# Reshaping a minibinder against a phosphotyrosine phosphatase

A loop tyrosine, the second of an adjacent pair, offers a binder both an aromatic ring for packing and a hydroxyl for hydrogen bonding. It belongs to the target, the low molecular weight phosphotyrosine protein phosphatase of Dimorphilus gyrociliatus.

Target sequence: MKILFVCLGNICRSTMAEAVMKNICSTKNLTGWEVDSCGTSDYNIGKQPYHLTLRTLKEHGIKDFRHKARQIRSSDFTEFDHILVMDHNNLSDVKYEAPKDCPANIEMLTAYDPQKAPYIVDPYYEEDSVFEDVYQLISRCCVKFVETYSKNK

Starting binder, 94 residues: MKKIKKRLSKKDKKILIELIKQFIEIISKTGDIEKVSEEFNKEKEKLIKKGLSEEALDFIQEQLWNLKQAFRRGDITAEEAKKLLRELIEFLKN

Co-folded model of the target and the binder:
């Protein structure tokens, strides 16, 4: 299973989702699952995750997560099985770049939210406490995703 | 409430509102949101020298990116882009 998380800047939401999913895969011993993240924009390329992203992850036991921000590229649509986006702008941007017969399944990460949140807000411009809210939303979506696809081995 | 309103100083908001008015004018004259992005990129250094915070710069850069991509995709017209920019001015005033 190859999973790509996508947000605008690849420093908050998509990096948090990557870290959370990797942790779930490790905890559940899901070998052969590959997880990455990228952004739709080009203005954070090379940056590490935002410091509040890393702090929130550490508070939940996910330490030493590292990632260099990158933009989505054409090979992503053939390399990954699922491309999971954070909000509707991300969805529109990714679908616009996708090839006509895209083999990857492109969907909102919140499609897996049992509580049916409509999207994952960008916490960068919100109160610092919103990083925890975003973590909780991402975490329950990732748990449901794994439950959905790991039962089939 | 969104933290960006609290993190943006009165100076930030004033600079951004003036800038967004210039974007609306460029769109009115050219019909081309790519021209807005080009002009913004030329002005970044001047905005920083005027005291625009990094957070304010990041904010407007994101708004322009989303607007440009929506226009490029055909999701919005030049008139709809101007409407969204006017709504952004109102957001910054409140």
């Amino acid at each position: 299973m190859k999973i790509l998380f996508v947000c605008l800047g690849n420093i908050c939401r998509s990096t948090m989702a990557e870290a959370v999913m990797k942790n779930i895969c490790s905890t559940k011993n899901l070998t052969g699952w590959e997880v990455d993240s990228c952004g739709t924009s080009d203005y954070n390329i090379g940056k590490q995750p935002y410091h509040l992203t890393l702090r929130t992850l550490k508070e939940h036991g996910i330490k030493d997560f590292r990632h260099k921000a990158r933009q989505i590229r054409s090979s992503d649509f053939t390399e990954f099985d699922h491309i999971l986006v954070m909000d509707h702008n991300n969805l529109s941007d990714v679908k616009y770049e996708a090839p006509k017969d895209c083999p990857a399944n492109i969907e909102m990460l919140t499609a897996y939210d049992p509580q049916k949140a409509p999207y994952i807000v960008d916490p960068y411009y919100e109160e610092d406490s919103v990083f925890e809210d975003v973590y909780q939303l991402i975490s329950r979506c990732c748990v449901k995703f794994v439950e959905t696809y790991s039962k089939n081995k | 409430m969104k933290k960006i309103k609290k993190r943006l100083s009165k100076k930030d908001k004033k600079i951004l509102i003036e800038l967004i008015k210039q974007f609306i004018e460029i769109i009115s004259k050219t019909g081309d949101i790519e021209k807005v992005s080009e002009e913004f990129n030329k002005e970044k250094e001047k905005l920083i020298k005027k005291g625009l915070s990094e957070e304010a710069l990041d904010f407007i850069q994101e708004q322009l990116w989303n607007l440009k991509q929506a226009f490029r995709r055909g999701d919005i017209t030049a008139e709809e882009a101007k409407k969204l920019l006017r709504e952004l001015i109102e957001f910054l005033k409140n």

This tyrosine, target Y125, meets binder helices 1 and 4. Each round makes replacements in the best design so far, and the positions in the headings are the binder's. All structures and changes in binding described here come from computation, not experiment.

## Round 1: I to V at position 4, E to D at 55, Q to M at 69

I4 in helix 1 rests on target Y125. In helix 4, E55 grazes target Y124 and Y125, and Q69 meets target D93. Predicted binding is essentially unchanged, so the starting design stays. M69 adds contact with target Y96, without net benefit in this combination.

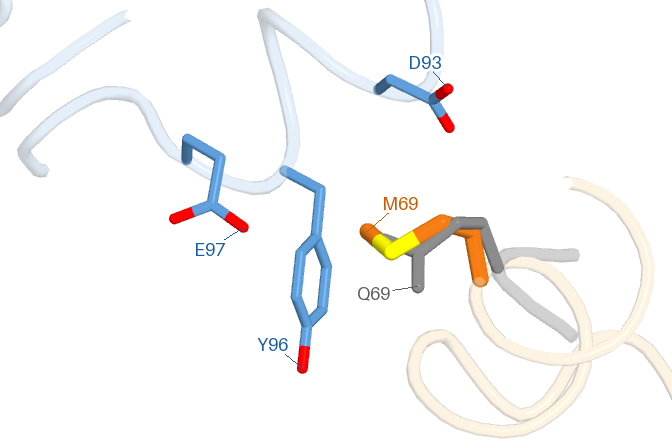
Q to M at position 69 near target D93, Y96 and E97, with the old side chain gray, the new orange and target residues blue. Dashes in these pictures mark polar contacts in a single prediction; some don't hold up in repeat predictions, and the text doesn't count them.

## Round 2: K to R at position 3, K to E at 29, N to L at 66

K3 lies against target E126, K29 in helix 2 has no lasting contact, and N66 in helix 4 brushes target L8 and N89. The combination is predicted to improve binding and is carried forward. R3 adds a salt bridge to target E127, and L66 settles against target N89. Either could contribute.

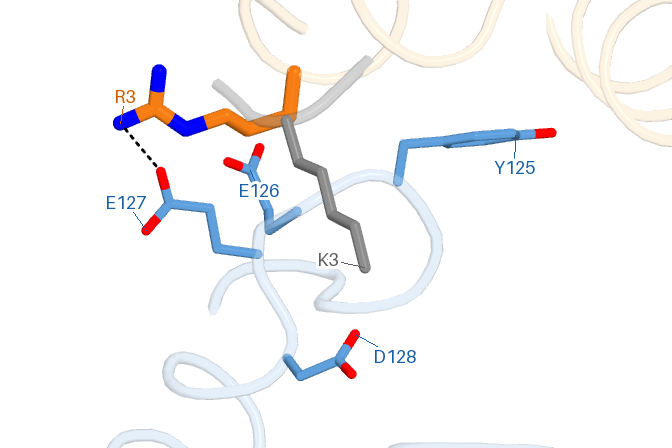
K to R at position 3, beside target E126 and E127.

## Round 3: K to P at position 6, F to L at 59, L to F at 66

K6 has no steady partner, F59 packs and makes a backbone hydrogen bond with target Y125, and L66 meets target N89. These replacements are predicted to impair binding and are dropped. P6 reaches target Y125 and F66 target L8, but R3 loses target E127. Proline may disturb helix 1, though its effect is not isolated.

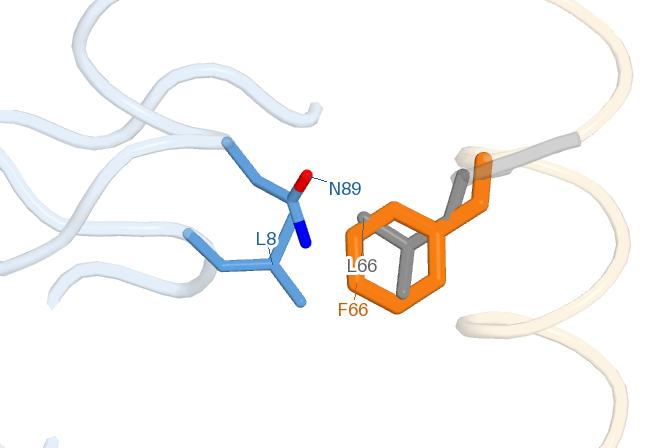
L to F at position 66, with target L8 and N89.

## Round 4: I to Y at position 4

I4 sits against target Y125. Tyrosine is predicted to impair binding, so isoleucine remains. The ring keeps that contact, but R3 loses target E127, suggesting that extra bulk shifts helix 1.

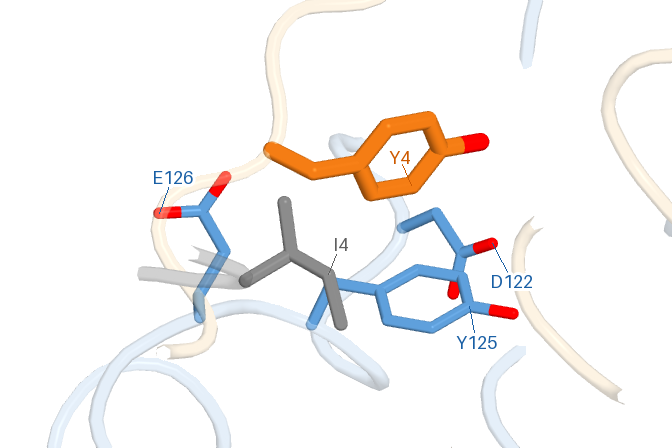
I to Y at position 4 near target Y125, with the old binder laid onto the new pose.

## Round 5: R to L at position 7

R7 hydrogen bonds to the backbone of target Y124 and E126 and pairs with target D128. Modelled binding hardly moves, and arginine stays. Leucine makes no lasting contact, so those polar bonds may barely repay the cost of displacing water.

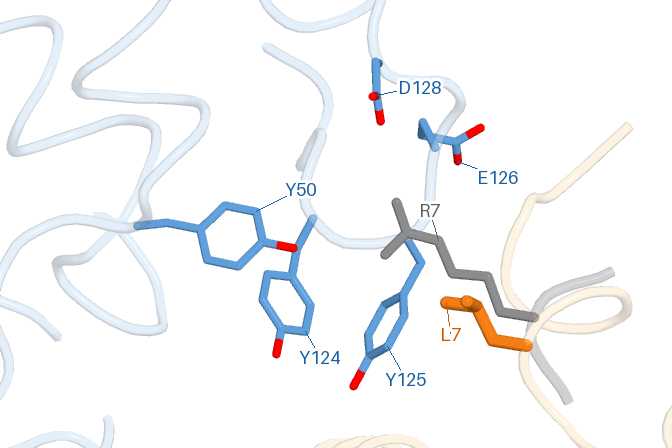
R to L at position 7, near target Y124, E126 and D128.

## Round 6: E to N at position 55, R to F at 73

E55 skims target Y125, while R73 in helix 4 contacts target S92 and Y96 and forms a salt bridge with D93. The pair is predicted to impair binding severely and is discarded. No reliable bound arrangement emerges, so blaming the removed positive charge is conjecture.

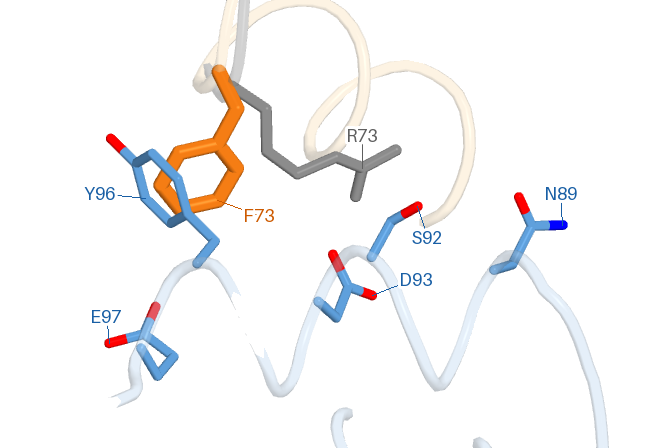
R to F at position 73, laid onto the earlier pose near target S92, D93 and Y96.

## Round 7: I to V at position 4, K to Q at 6, Q to K at 61

I4 touches target Y125, K6 lacks a steady partner, and Q61 in helix 4 leans on target Y43. Predicted binding falls sharply, and none is kept. The binder's placement becomes uncertain. Valine appeared in round 1 without net harm, casting some suspicion on K61, the other replacement at the interface.

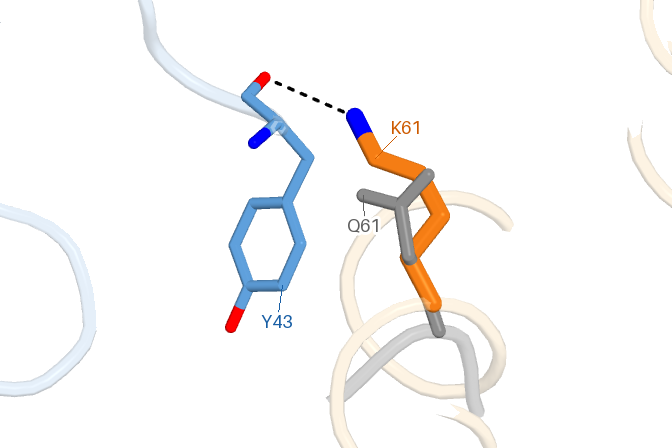
Q to K at position 61, beside target Y43.

## Round 8: D to Q at position 58, E to L at 62

In helix 4, D58 hydrogen bonds to target Y124, and E62 to target Y125 while touching target L8 near D122. Together the replacements are predicted to impair binding greatly and are rejected. The complex cannot be modelled with confidence; losing polar bonds to the tyrosines is one possible cause.

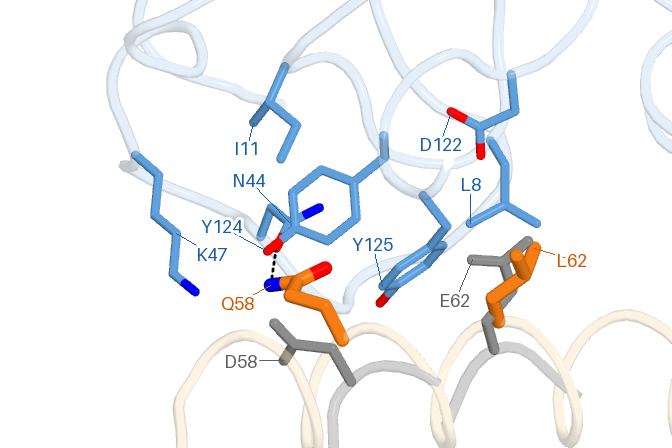
D to Q at position 58 and E to L at 62, near target L8, D122, Y124 and Y125.

## Round 9: R to Q at position 3

R3 lies along target E126 and forms a salt bridge with E127. Computed binding holds level, and arginine is retained. Glutamine touches both glutamates and hydrogen bonds to E127, so a neutral polar group apparently suffices.

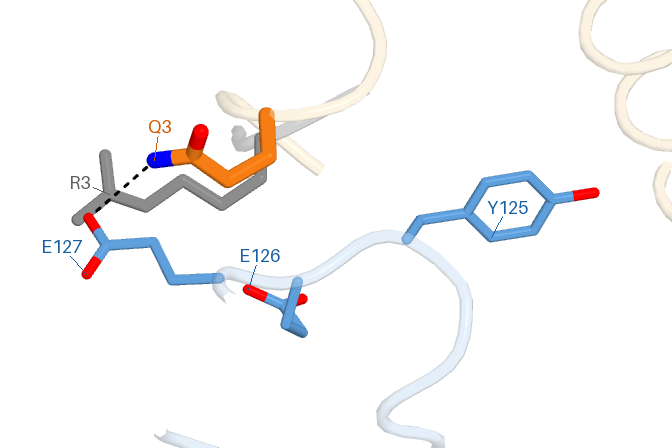
R to Q at position 3, with target E126 and E127.

## Round 10: D to S at position 58

D58 packs against and hydrogen bonds to target Y124. Serine is predicted to leave binding much the same and is not adopted. It loses that bond, which seems dispensable, but preserves the packing and a backbone hydrogen bond with target Y125.

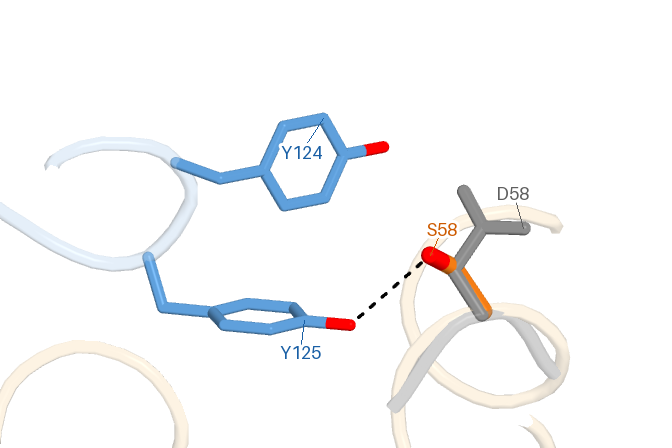
D to S at position 58, beside target Y124 and Y125.

## Round 11: R to P at position 7

R7 engages target Y124, E126 and D128. Proline is predicted to impair binding and is set aside. It loses these contacts, and F59 loses its backbone bond with target Y125. Since leucine was tolerated here, helix distortion is the likelier cause.

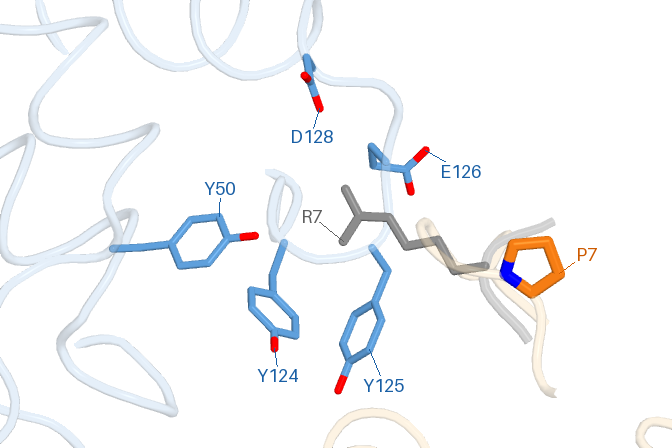
R to P at position 7, near target Y124, E126 and D128.

## Round 12: F to Q at position 59, L to I at 66

F59 rests on target Y125 and L66 on target N89. Binding is predicted to suffer, so both stay. Q59 lacks the backbone bond with Y125, I66 switches to target L8, and helix 1 loses contacts. Both variants lacking F59 fare worse, hinting that its ring matters, although neither isolates it.

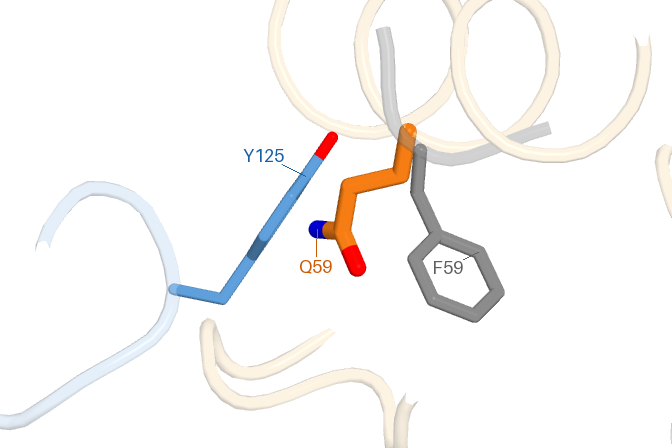
F to Q at position 59, beside target Y125.

## Round 13: R to M at position 72

R72 in helix 4 lies against target Y96 and pairs with target E97. Methionine is predicted to impair binding and is not kept. Only a backbone hydrogen bond with Y96 survives, suggesting that arginine's charge and packing are useful.

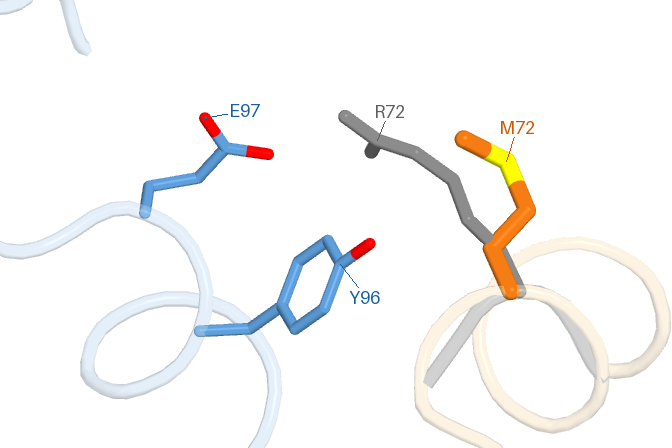
R to M at position 72, with target Y96 and E97.

## Round 14: E to I at position 55

E55 makes only glancing contact with target Y125. This replacement is predicted to improve binding and joins the best design so far. Isoleucine packs against both target Y124 and Y125, and E62 gains packing on Y125. A branched hydrocarbon probably covers these rings better than a carboxylate, which prefers water.

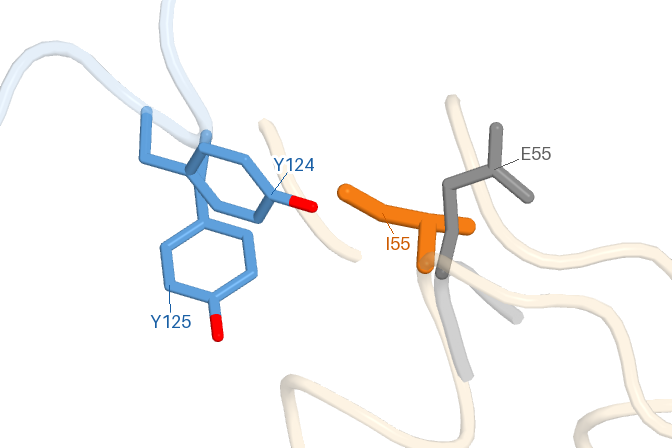
E to I at position 55, beside target Y124 and Y125.

## Round 15: E to M at position 62, W to Y at 65

E62 hydrogen bonds to target Y125, and W65, a helical turn away, spans target T40 through Y43. A large loss of predicted binding rules the pair out. M62 keeps its packing but loses the bond, while Y65 loses target D42 and bonds to the target T40 backbone. Either lost polarity or the smaller ring could be responsible.

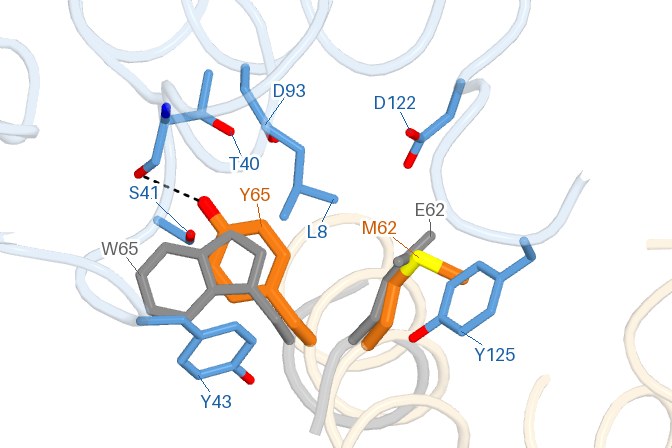
W to Y at position 65 and E to M at 62, near target T40, Y43 and Y125.

## Round 16: M to S at position 1, E to D at 62

The terminal M1 grazes target E126. E62 contacts target L8 and Y125, close to the like charge of target D122. The pair is predicted to improve binding, and both are adopted. D62 keeps the same partners and hydrogen bond, while W65 trades target D42 for L8. These contacts do not clearly explain the gain.

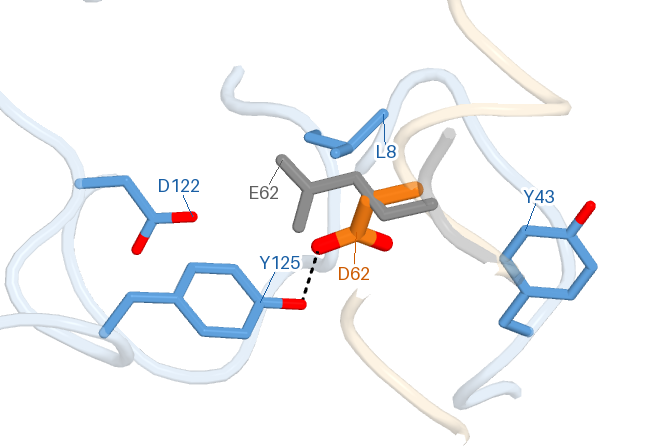
E to D at position 62, among target L8, D122 and Y125.

## Round 17: R to H at position 3, R to F at 7, D to F at 62

R3 touches target E126 and E127, R7 bonds to that loop's backbone, and D62 to target Y125. The set is predicted to impair binding heavily and is abandoned. No trustworthy pose results. As in rounds 8 and 15, position 62 turns nonpolar, a plausible but never isolated cause.

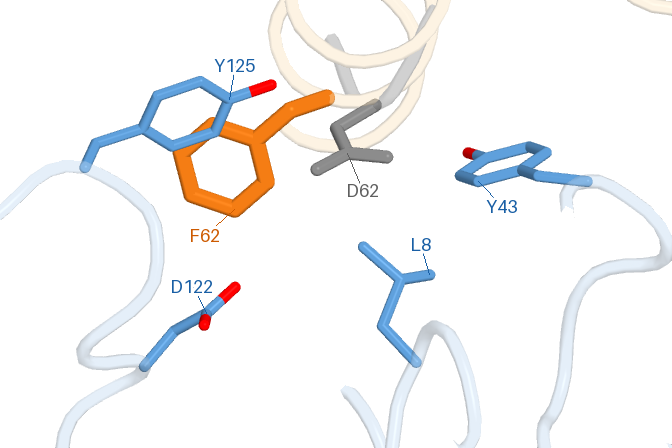
D to F at position 62, near target L8, D122 and Y125.

## Round 18: Q to G at position 61, R to I at 73

Q61 packs and makes a backbone hydrogen bond with target Y43, and R73 pairs with target D93. Predicted binding drops steeply, so neither replacement survives. G61 loses Y43 and may loosen the helix, while I73 still touches target S92 and Y96 but lacks the salt bridge. Their shares cannot be separated.

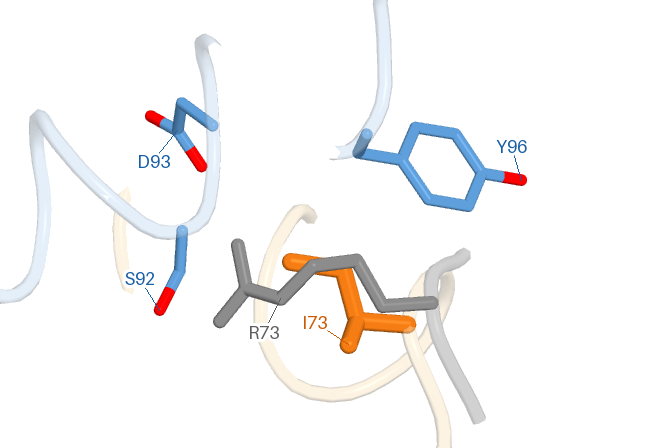
R to I at position 73, with target S92, D93 and Y96.

## The resulting design

The best design overall comes from round 16: SKRIKKRLSKKDKKILIELIKQFIEIISETGDIEKVSEEFNKEKEKLIKKGLSEIALDFIQDQLWLLKQAFRRGDITAEEAKKLLRELIEFLKN

It carries S1, R3, E29, I55, D62 and L66. Together they are predicted to improve binding greatly over the start, with a confidently modelled interface.

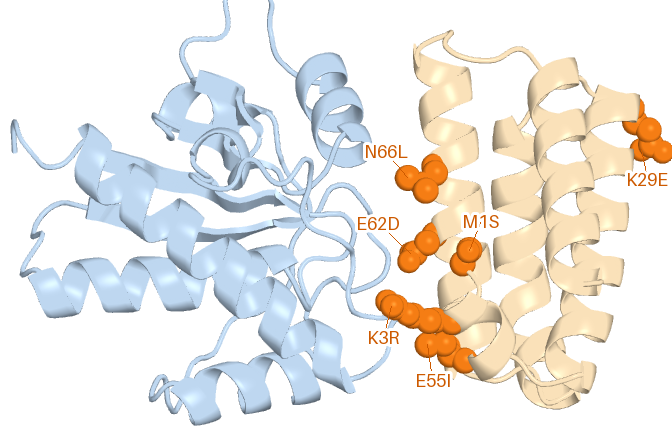
The final complex, with the target pale blue, the binder pale orange and side chains that differ from the start as orange spheres.

## What this target wants

The predictions favor hydrophobic cover for target Y124 and Y125, most clearly isoleucine at binder position 55, with I4 and probably F59 alongside. They also favor arginine at 72, opposite target E97. Combined replacements suggest, less firmly, a hydrogen-bonding acid at 62, Q61 and W65 against target Y43, L66 against target N89, and R73 opposite target D93.

The binder tolerates glutamine at 3, leucine at 7 or serine at 58, so not every polar bond is needed. The predictions argue against tyrosine at 4, proline at 7 and methionine at 72, and their largest losses accompany a nonpolar residue at 62 or the removal of Q61 or R73.